The target is ribosomal protein L7Ae from Butyrivibrio.

Target sequence: MTKQEQGIYSFLGLCMKAGKVTSGETGTLQNIQSGKAKLVIVSLDASDNTRKEMLNKCKSYNVKVKVFGQKDLLGLSIGKSERSSLAITDQGLAKALIEKLQTIEQNGGETNVKD

Starting minibinder sequence: SVPLKARNVRSALTIVTVLVKVLVESLLEGKMSLKNAKEVAEGIENEYENFLEAVEELKEEIRAQ

Folding the sequences together gives this model.
């Protein structure tokens, strides 16, 4: 795992400590629909059904979505069991996380970002 | 490239700024435990180090041109 990837997981932990993370498919979908989700992270190893559902809902409700990480590491980053998706519920933190992901991509990143 | 390194500097500073804003607002509203506030503050310190590193990388990139 690269230093940049470790930085993403660490930042997710900070978001969780700040009370700005929703995890789990049901809670994430509810927050997409309600407008509380400002950014959704879907793991690279999410099932095809989970990924398609999250991408479609985010598109329908105009919520930014990024594909990043492994579900066990996403869960660990927020002190939980494996998670195939997370929602960031603070706009500023969401924007900062997007910036971190873009920096990885610009430096020849290992992270896939779905349009 | 110099434009890429400059963008990294801006991004790193933005991250510091947003963490400070969230920490201060949460403490003023009484919505964050002191344990979590300490951890967020430590995260701010780490991101500030990342910002300083990004600035050094930009300076080196400029010199390499």

All structures here were computed, so every effect on binding is a prediction rather than a measurement.

The first step made the swaps Leu4Lys and Arg7Lys in the binder's first helix, and the design ranked about the same as the start. Position 4 traded a faint contact with the target's Gln106 for one with Asn107, while position 7 stopped grazing Gln102 and Gln106. Neither had much contact to lose.

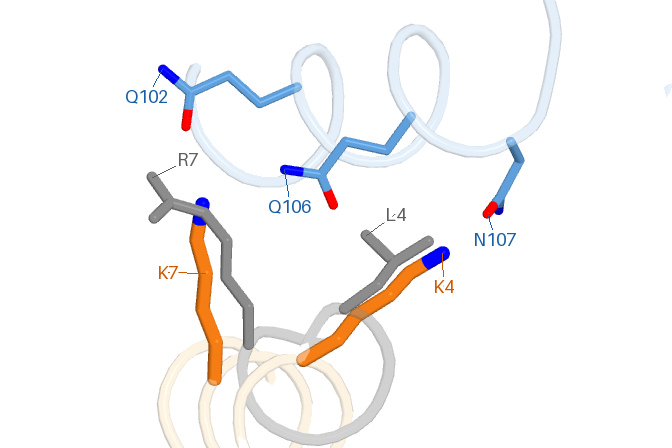
Leu4Lys and Arg7Lys near the target's Gln102, Gln106 and Asn107, with old side chains gray, new ones orange and target residues blue. These views use one predicted model apiece and draw its polar contacts as dashes; a bond that most other predictions lack is treated as absent in the text.

Val18Ile with Asn36Asp left predicted affinity essentially unchanged. The larger Ile18 kept valine's contacts with the target's Gly92 and Leu93 and also reached Lys95 and Ala96. Asp36 still lay against the target's Lys17 but lost the hydrogen bond to its backbone, so a gain and a loss may have canceled.

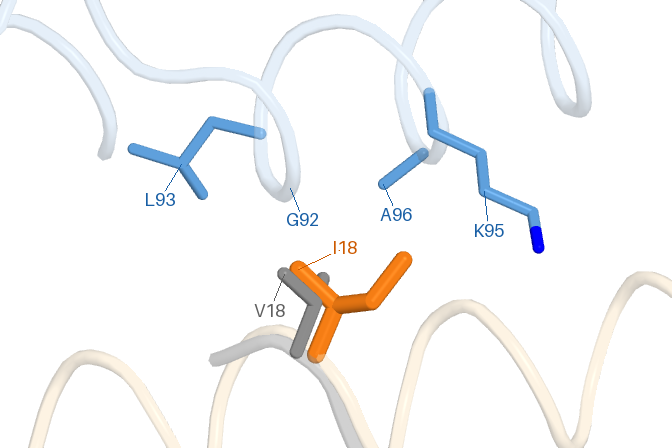
Val18Ile beside the target's Gly92, Leu93, Lys95 and Ala96.

Next came Leu4Arg and Glu39Asp, which ranked better. Where leucine had brushed the target's Gln106, Arg4 also brushed Asn107 and Asp115, bringing a positive charge near an acid. Asp39 kept the packing and salt bridge with the target's Lys17 using a shorter side chain. Either could have helped, and both entered the template, the best design so far and the base for further swaps.

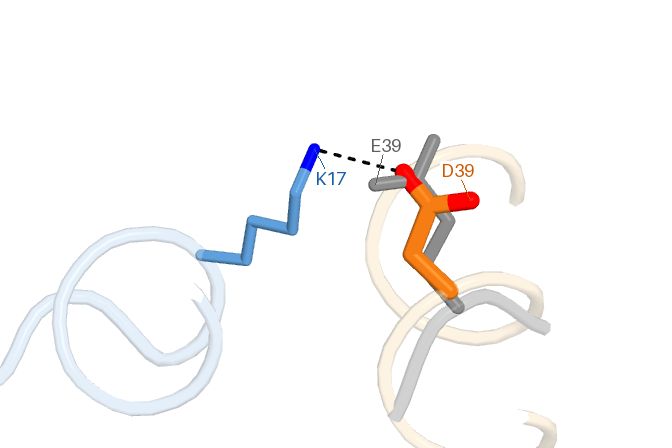
Glu39Asp beside the target's Lys17.

Arg4Ile and Asp39Gly together were expected to reduce affinity. Ile4 rested against the target's Asp115 but offered no charge to complement it. Glycine, with no side chain, gave up the salt bridge to the target's Lys17 and may also have loosened the binder's second helix.

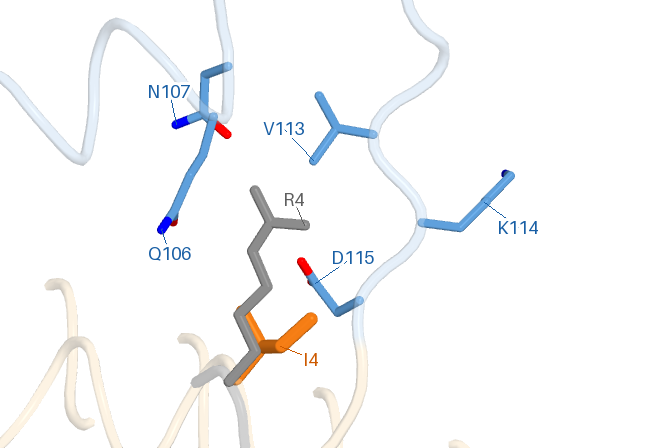
Arg4Ile with the target's Gln106, Asn107, Val113, Lys114 and Asp115.

With Met32Tyr and Asp39Asn, the design ranked far worse. Met32, in the binder's loop, had nestled against the target's Ala18, whereas tyrosine found no lasting partner. Asn39 still touched the target's Lys17, but a neutral amide cannot form a salt bridge. Either loss could account for the drop.

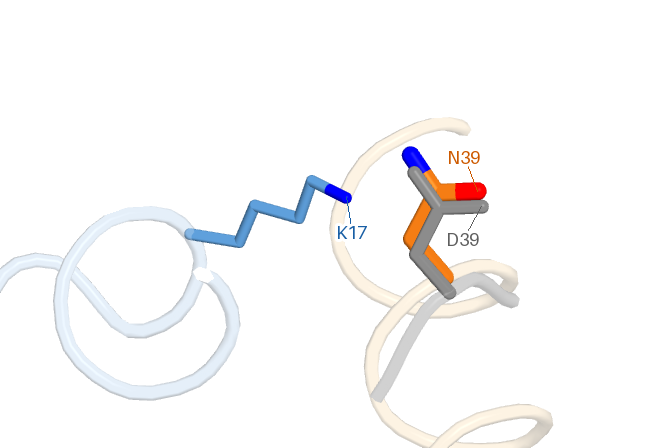
Asp39Asn next to the target's Lys17.

Ser1Tyr and Met32Gln made the design much less likely to bind, by the model. Tyr1 lost serine's hydrogen bond and packing with the target's Asp115. Gln32 left the target's Ala18 and hydrogen-bonded to the backbone of Lys17, while the binder's Asn36 lost its own bond to that backbone, so the new bond seems only to have replaced an old one.

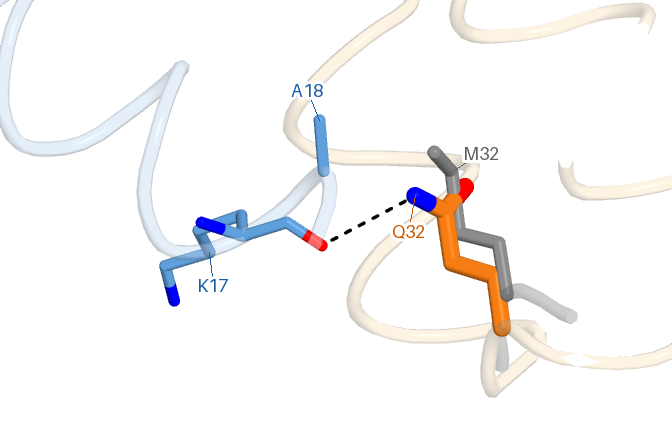
Met32Gln with the target's Lys17 and Ala18.

Pairing Asn36Asp with Val40Phe was expected to enhance affinity. Asp36 exchanged a backbone hydrogen bond for a salt bridge with the target's Lys17. Valine had hardly reached the target's Leu14, but the larger Phe40 settled against it, a good hydrophobic match. Asn36Asp had brought no gain alongside Val18Ile, which hints at a role for the ring without isolating it. Both swaps joined the template.

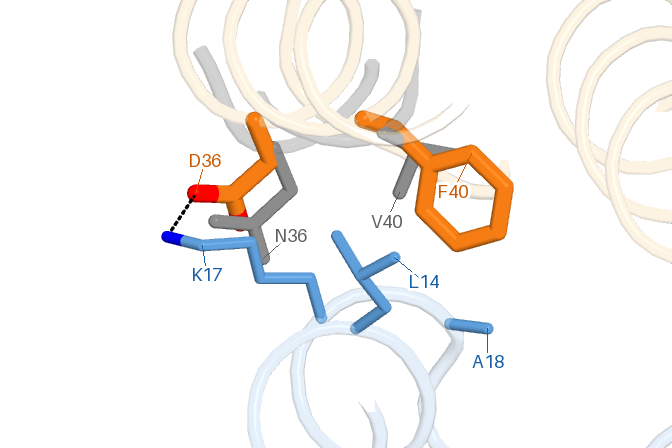
Asn36Asp and Val40Phe with the target's Leu14, Lys17 and Ala18.

Ile15Ala and Leu19Trp ranked far worse, and the model could not place the binder reliably. In the template, Ile15 had lain against the target's Ala96 and Lys100, and Leu19 against its Phe11 and Leu14. Shrinking one side chain while greatly enlarging the other plausibly spoiled that fit.

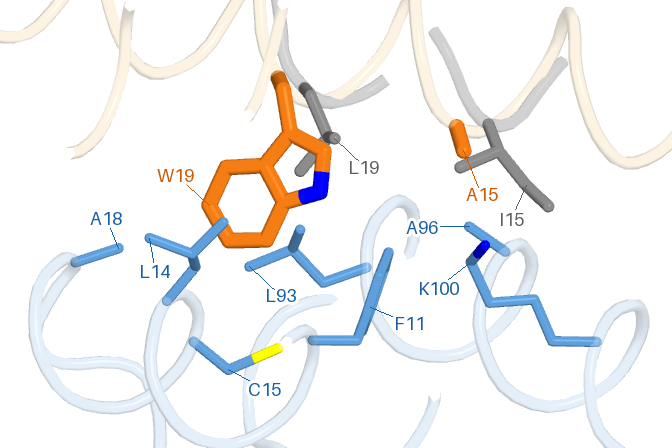
Leu19Trp and Ile15Ala amid the target's Phe11, Leu14, Leu93, Ala96 and Lys100.

The ranking hardly moved with Arg7Glu and Glu53Asp. Salt bridges from Arg7 to the target's Asp115 and from Glu53 to the target's Lys3 disappeared, while the binder's Arg10 gained one with the target's Glu99. The new pair may have compensated, or the old ones may have mattered little.

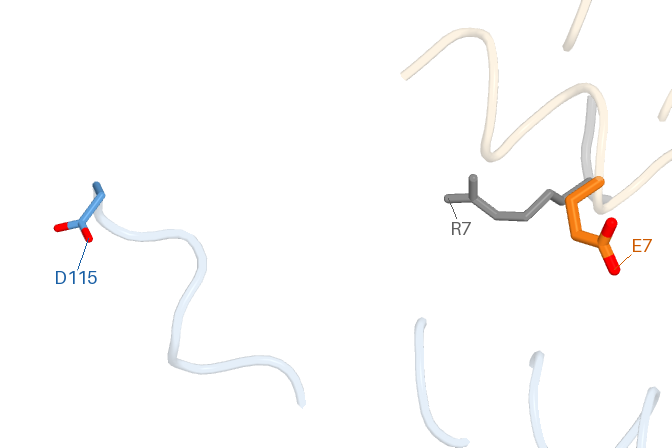
Arg7Glu and the target's Asp115.

Ile15Thr and Gly43Tyr made the design more likely to bind, by the model. Glycine had only grazed the target's Leu14. Tyr43 spread across the target's Ser10, Phe11, Leu14 and Lys100, hydrogen-bonding to Lys100 and the backbone of Gly7. Thr15 gave up the target's Ala96 but touched Phe11 and added its own hydrogen bond to Lys100. Both new residues combine a nonpolar surface with a hydroxyl, which appears to suit this partly greasy, partly polar patch. Some contacts elsewhere were lost, including the salt bridge from the binder's Arg7, but both swaps were carried into the template.

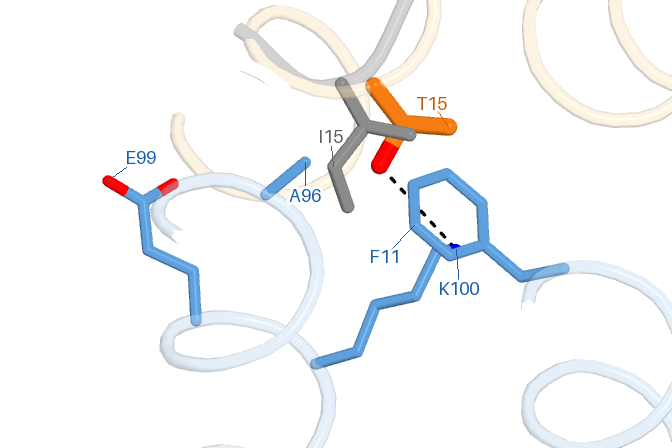
Ile15Thr among the target's Phe11, Ala96, Glu99 and Lys100.

A step combining Leu19Met and Glu47Val ranked far worse and yielded no trustworthy binding arrangement. Leu19 had fitted against the target's Phe11 and Leu14, and Glu47 had formed a salt bridge with its Lys100. Methionine is more flexible than leucine and valine has no charge, so either could have unsettled the interface.

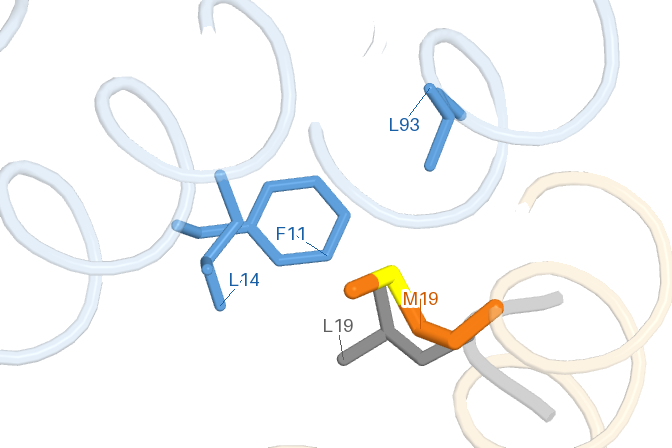
Leu19Met with the target's Phe11, Leu14 and Leu93.

Arg4Lys plus Val22Ala was expected to reduce affinity sharply. Though still positive, Lys4 did not keep the salt bridge that Arg4 by now made with the target's Asp115. Ala22, like valine, only skimmed the target's Ala18 and Leu93. The whole binder shifted, and its first helix lost hydrogen bonds to the target's Glu99 and Gln106, a large response to two mild-looking swaps.

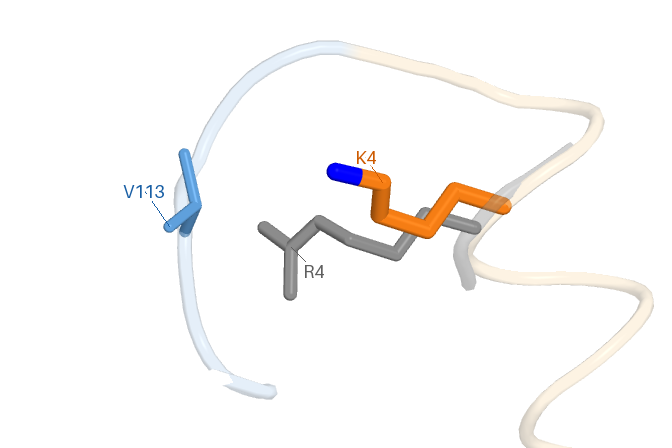
Arg4Lys near the target's Val113, with the old binder laid onto the new pose.

After Asp36Glu and Tyr43Trp, the design was far less likely to bind, by the model, and its position on the target was uncertain. Tryptophan is bulkier than tyrosine and lacks its hydroxyl, so it may not fit between the target's Gly7 and Lys100. Lengthening the acid beside the target's Lys17 could also have contributed.

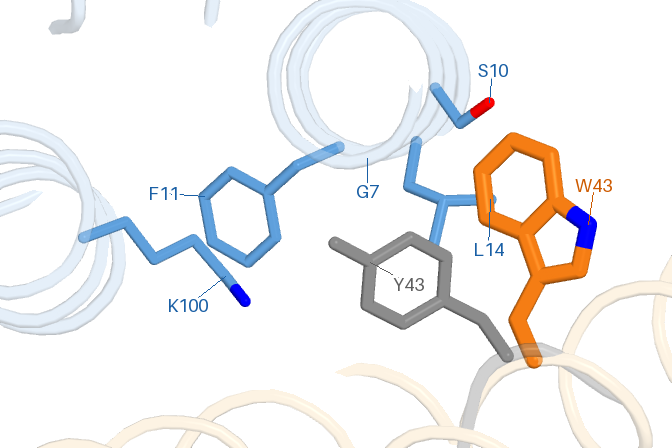
Tyr43Trp laid onto the earlier design's pose, with the target's Gly7, Ser10, Phe11, Leu14 and Lys100.

Asn8Phe and Glu61His ranked about level with the template, which stayed as it was. Phe8 leaned on the target's Thr103 and Asn107, where asparagine had only brushed Thr103, and His61 removed a negative charge from near the target's Asp115. Both look helpful, and the contacts do not explain the lack of gain.

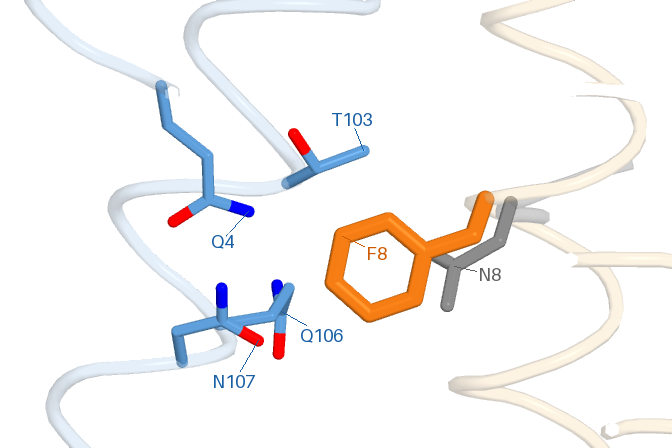
Asn8Phe with the target's Gln4, Thr103, Gln106 and Asn107.

Predicted affinity fell steeply with Ser1Met and Tyr43Ala. Ala43 retained only the contact with the target's Leu14, losing the ring's wider packing and its hydrogen bonds. Met1 also dropped a backbone hydrogen bond to the target's Asp115, so the fall cannot be assigned to position 43 alone.

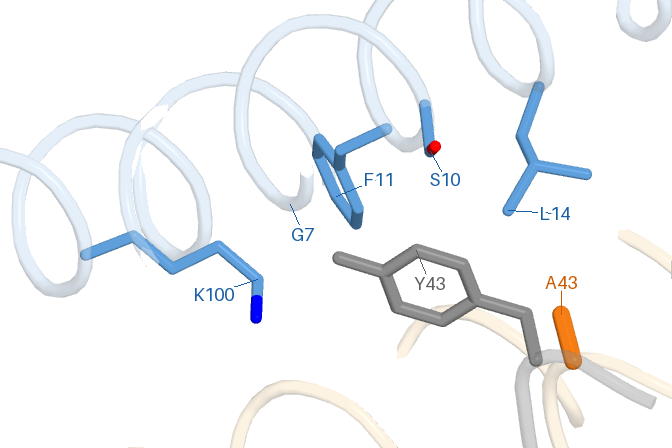
Tyr43Ala facing the target's Gly7, Ser10, Phe11, Leu14 and Lys100.

Arg4Leu and Tyr43Gly restored two starting residues and ranked far worse. Leu4 could not form a salt bridge with the target's Asp115, and Gly43 left the surface that tyrosine had covered almost bare. Renewed contacts with the target's Lys17 and Ala18 evidently did not make up the difference.

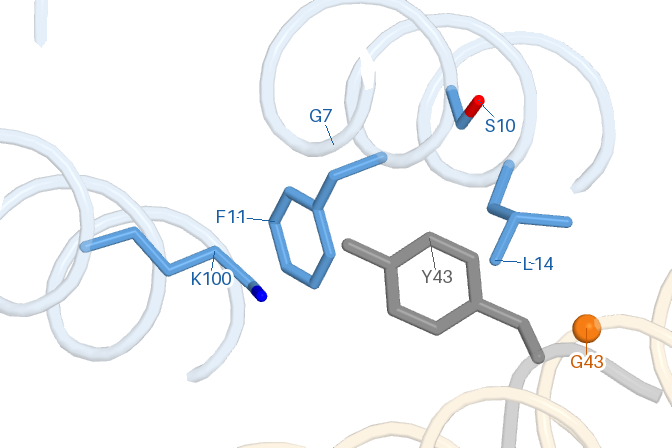
Tyr43Gly facing the target's Gly7, Ser10, Phe11, Leu14 and Lys100.

By the model, Arg10Glu with Tyr43Val made binding much less likely, and no dependable pose emerged. Arg10 had rested on the target's Glu99, where another acid might be repelled. Valine is probably too short to span tyrosine's site, and its side chain cannot make hydrogen bonds.

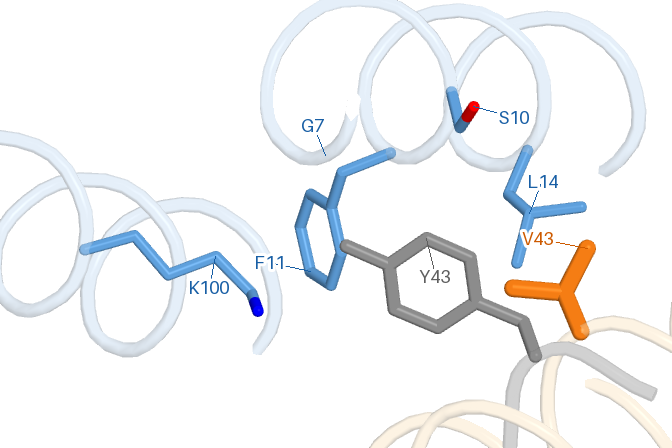
Tyr43Val facing the target's Gly7, Ser10, Phe11, Leu14 and Lys100.

The design carrying Thr15Ile and Lys35Glu ranked worse. Ile15 touched the target's Ala96, Glu99 and Lys100 but lost threonine's contact with Phe11 and its hydrogen bond to Lys100. Position 35 had no stable target contact before or after, which suggests that threonine mattered, although an effect of the charge reversal cannot be excluded.

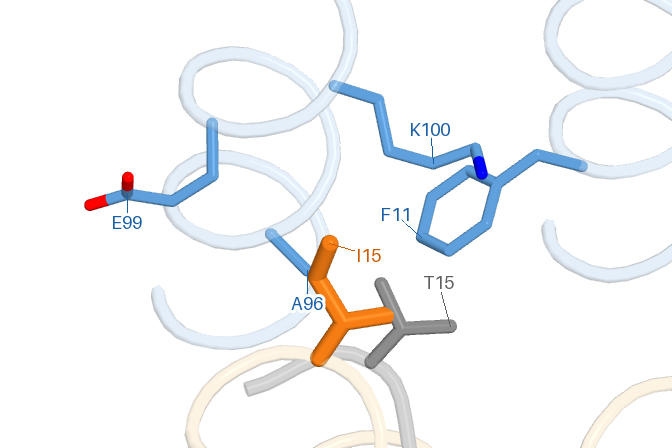
Thr15Ile among the target's Phe11, Ala96, Glu99 and Lys100.

Thr15Asp and Asp39Glu were expected to reduce affinity greatly. Asp15 formed a salt bridge with the target's Lys100 but no longer touched Phe11, while Glu39 kept the bridge to the target's Lys17. A charge beside a hydrophobic patch may cost more in lost hydration than a salt bridge repays. The binder also lost hydrogen bonds to the target's Glu99 and Gln106.

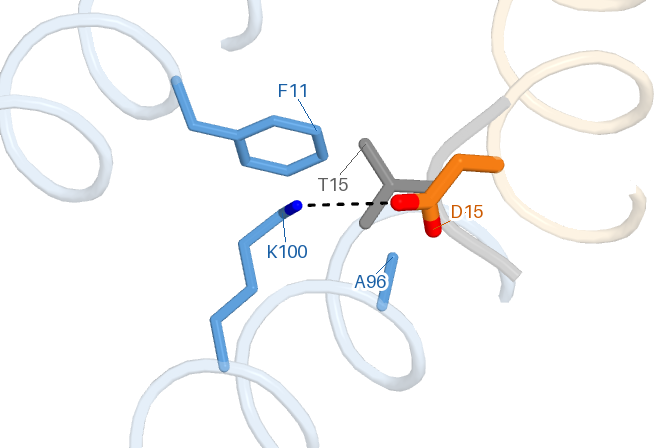
Thr15Asp with the target's Phe11, Ala96 and Lys100.

The best design overall carried Leu4Arg, Ile15Thr, Asn36Asp, Glu39Asp, Val40Phe and Gly43Tyr. It ranked far better than the start, and its interface was predicted with confidence.

Final sequence: SVPRKARNVRSALTTVTVLVKVLVESLLEGKMSLKDAKDFAEYIENEYENFLEAVEELKEEIRAQ

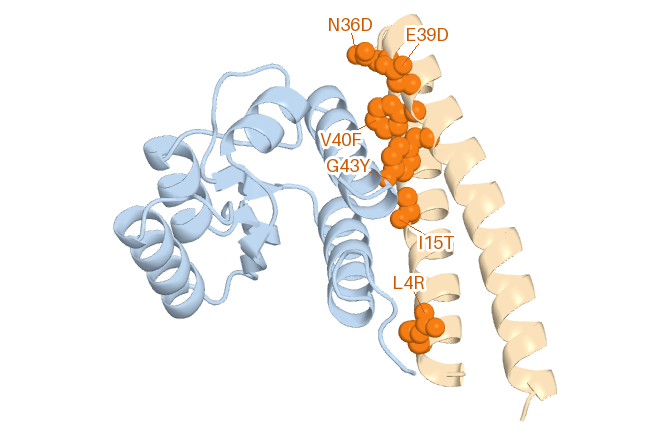
The whole final complex, with the target pale blue, the binder pale orange and side chains that differ from the start as orange spheres.

For this target, the predictions favor a binder that covers the hydrophobic patch at Phe11 and Leu14 and satisfies the polar groups around it. On the binder, that means Leu19 and Phe40 for packing, with Tyr43 and Thr15 both packing and hydrogen-bonding to the target's Lys100. Nearby, binder Val18 covers the target's Gly92 and Leu93, and binder Thr14 bonds to its Glu99. Complementary charges complete the modeled interface: binder Asp36 and Asp39 by the target's Lys17, Glu47 by its Lys100, and Arg4 by its Asp115.

Because swaps came in pairs, individual effects remain inferences. Still, every design that replaced the binder's Tyr43, Leu19, Met32 or Ser1 ranked far worse, and the predictions also argue against removing the charge at binder position 39 or adding an acid at 15. Extra contact at positions 8 and 18 brought no evident gain. The model favored side chains whose size and polarity matched the surface between the target's Phe11, Leu14 and Lys100.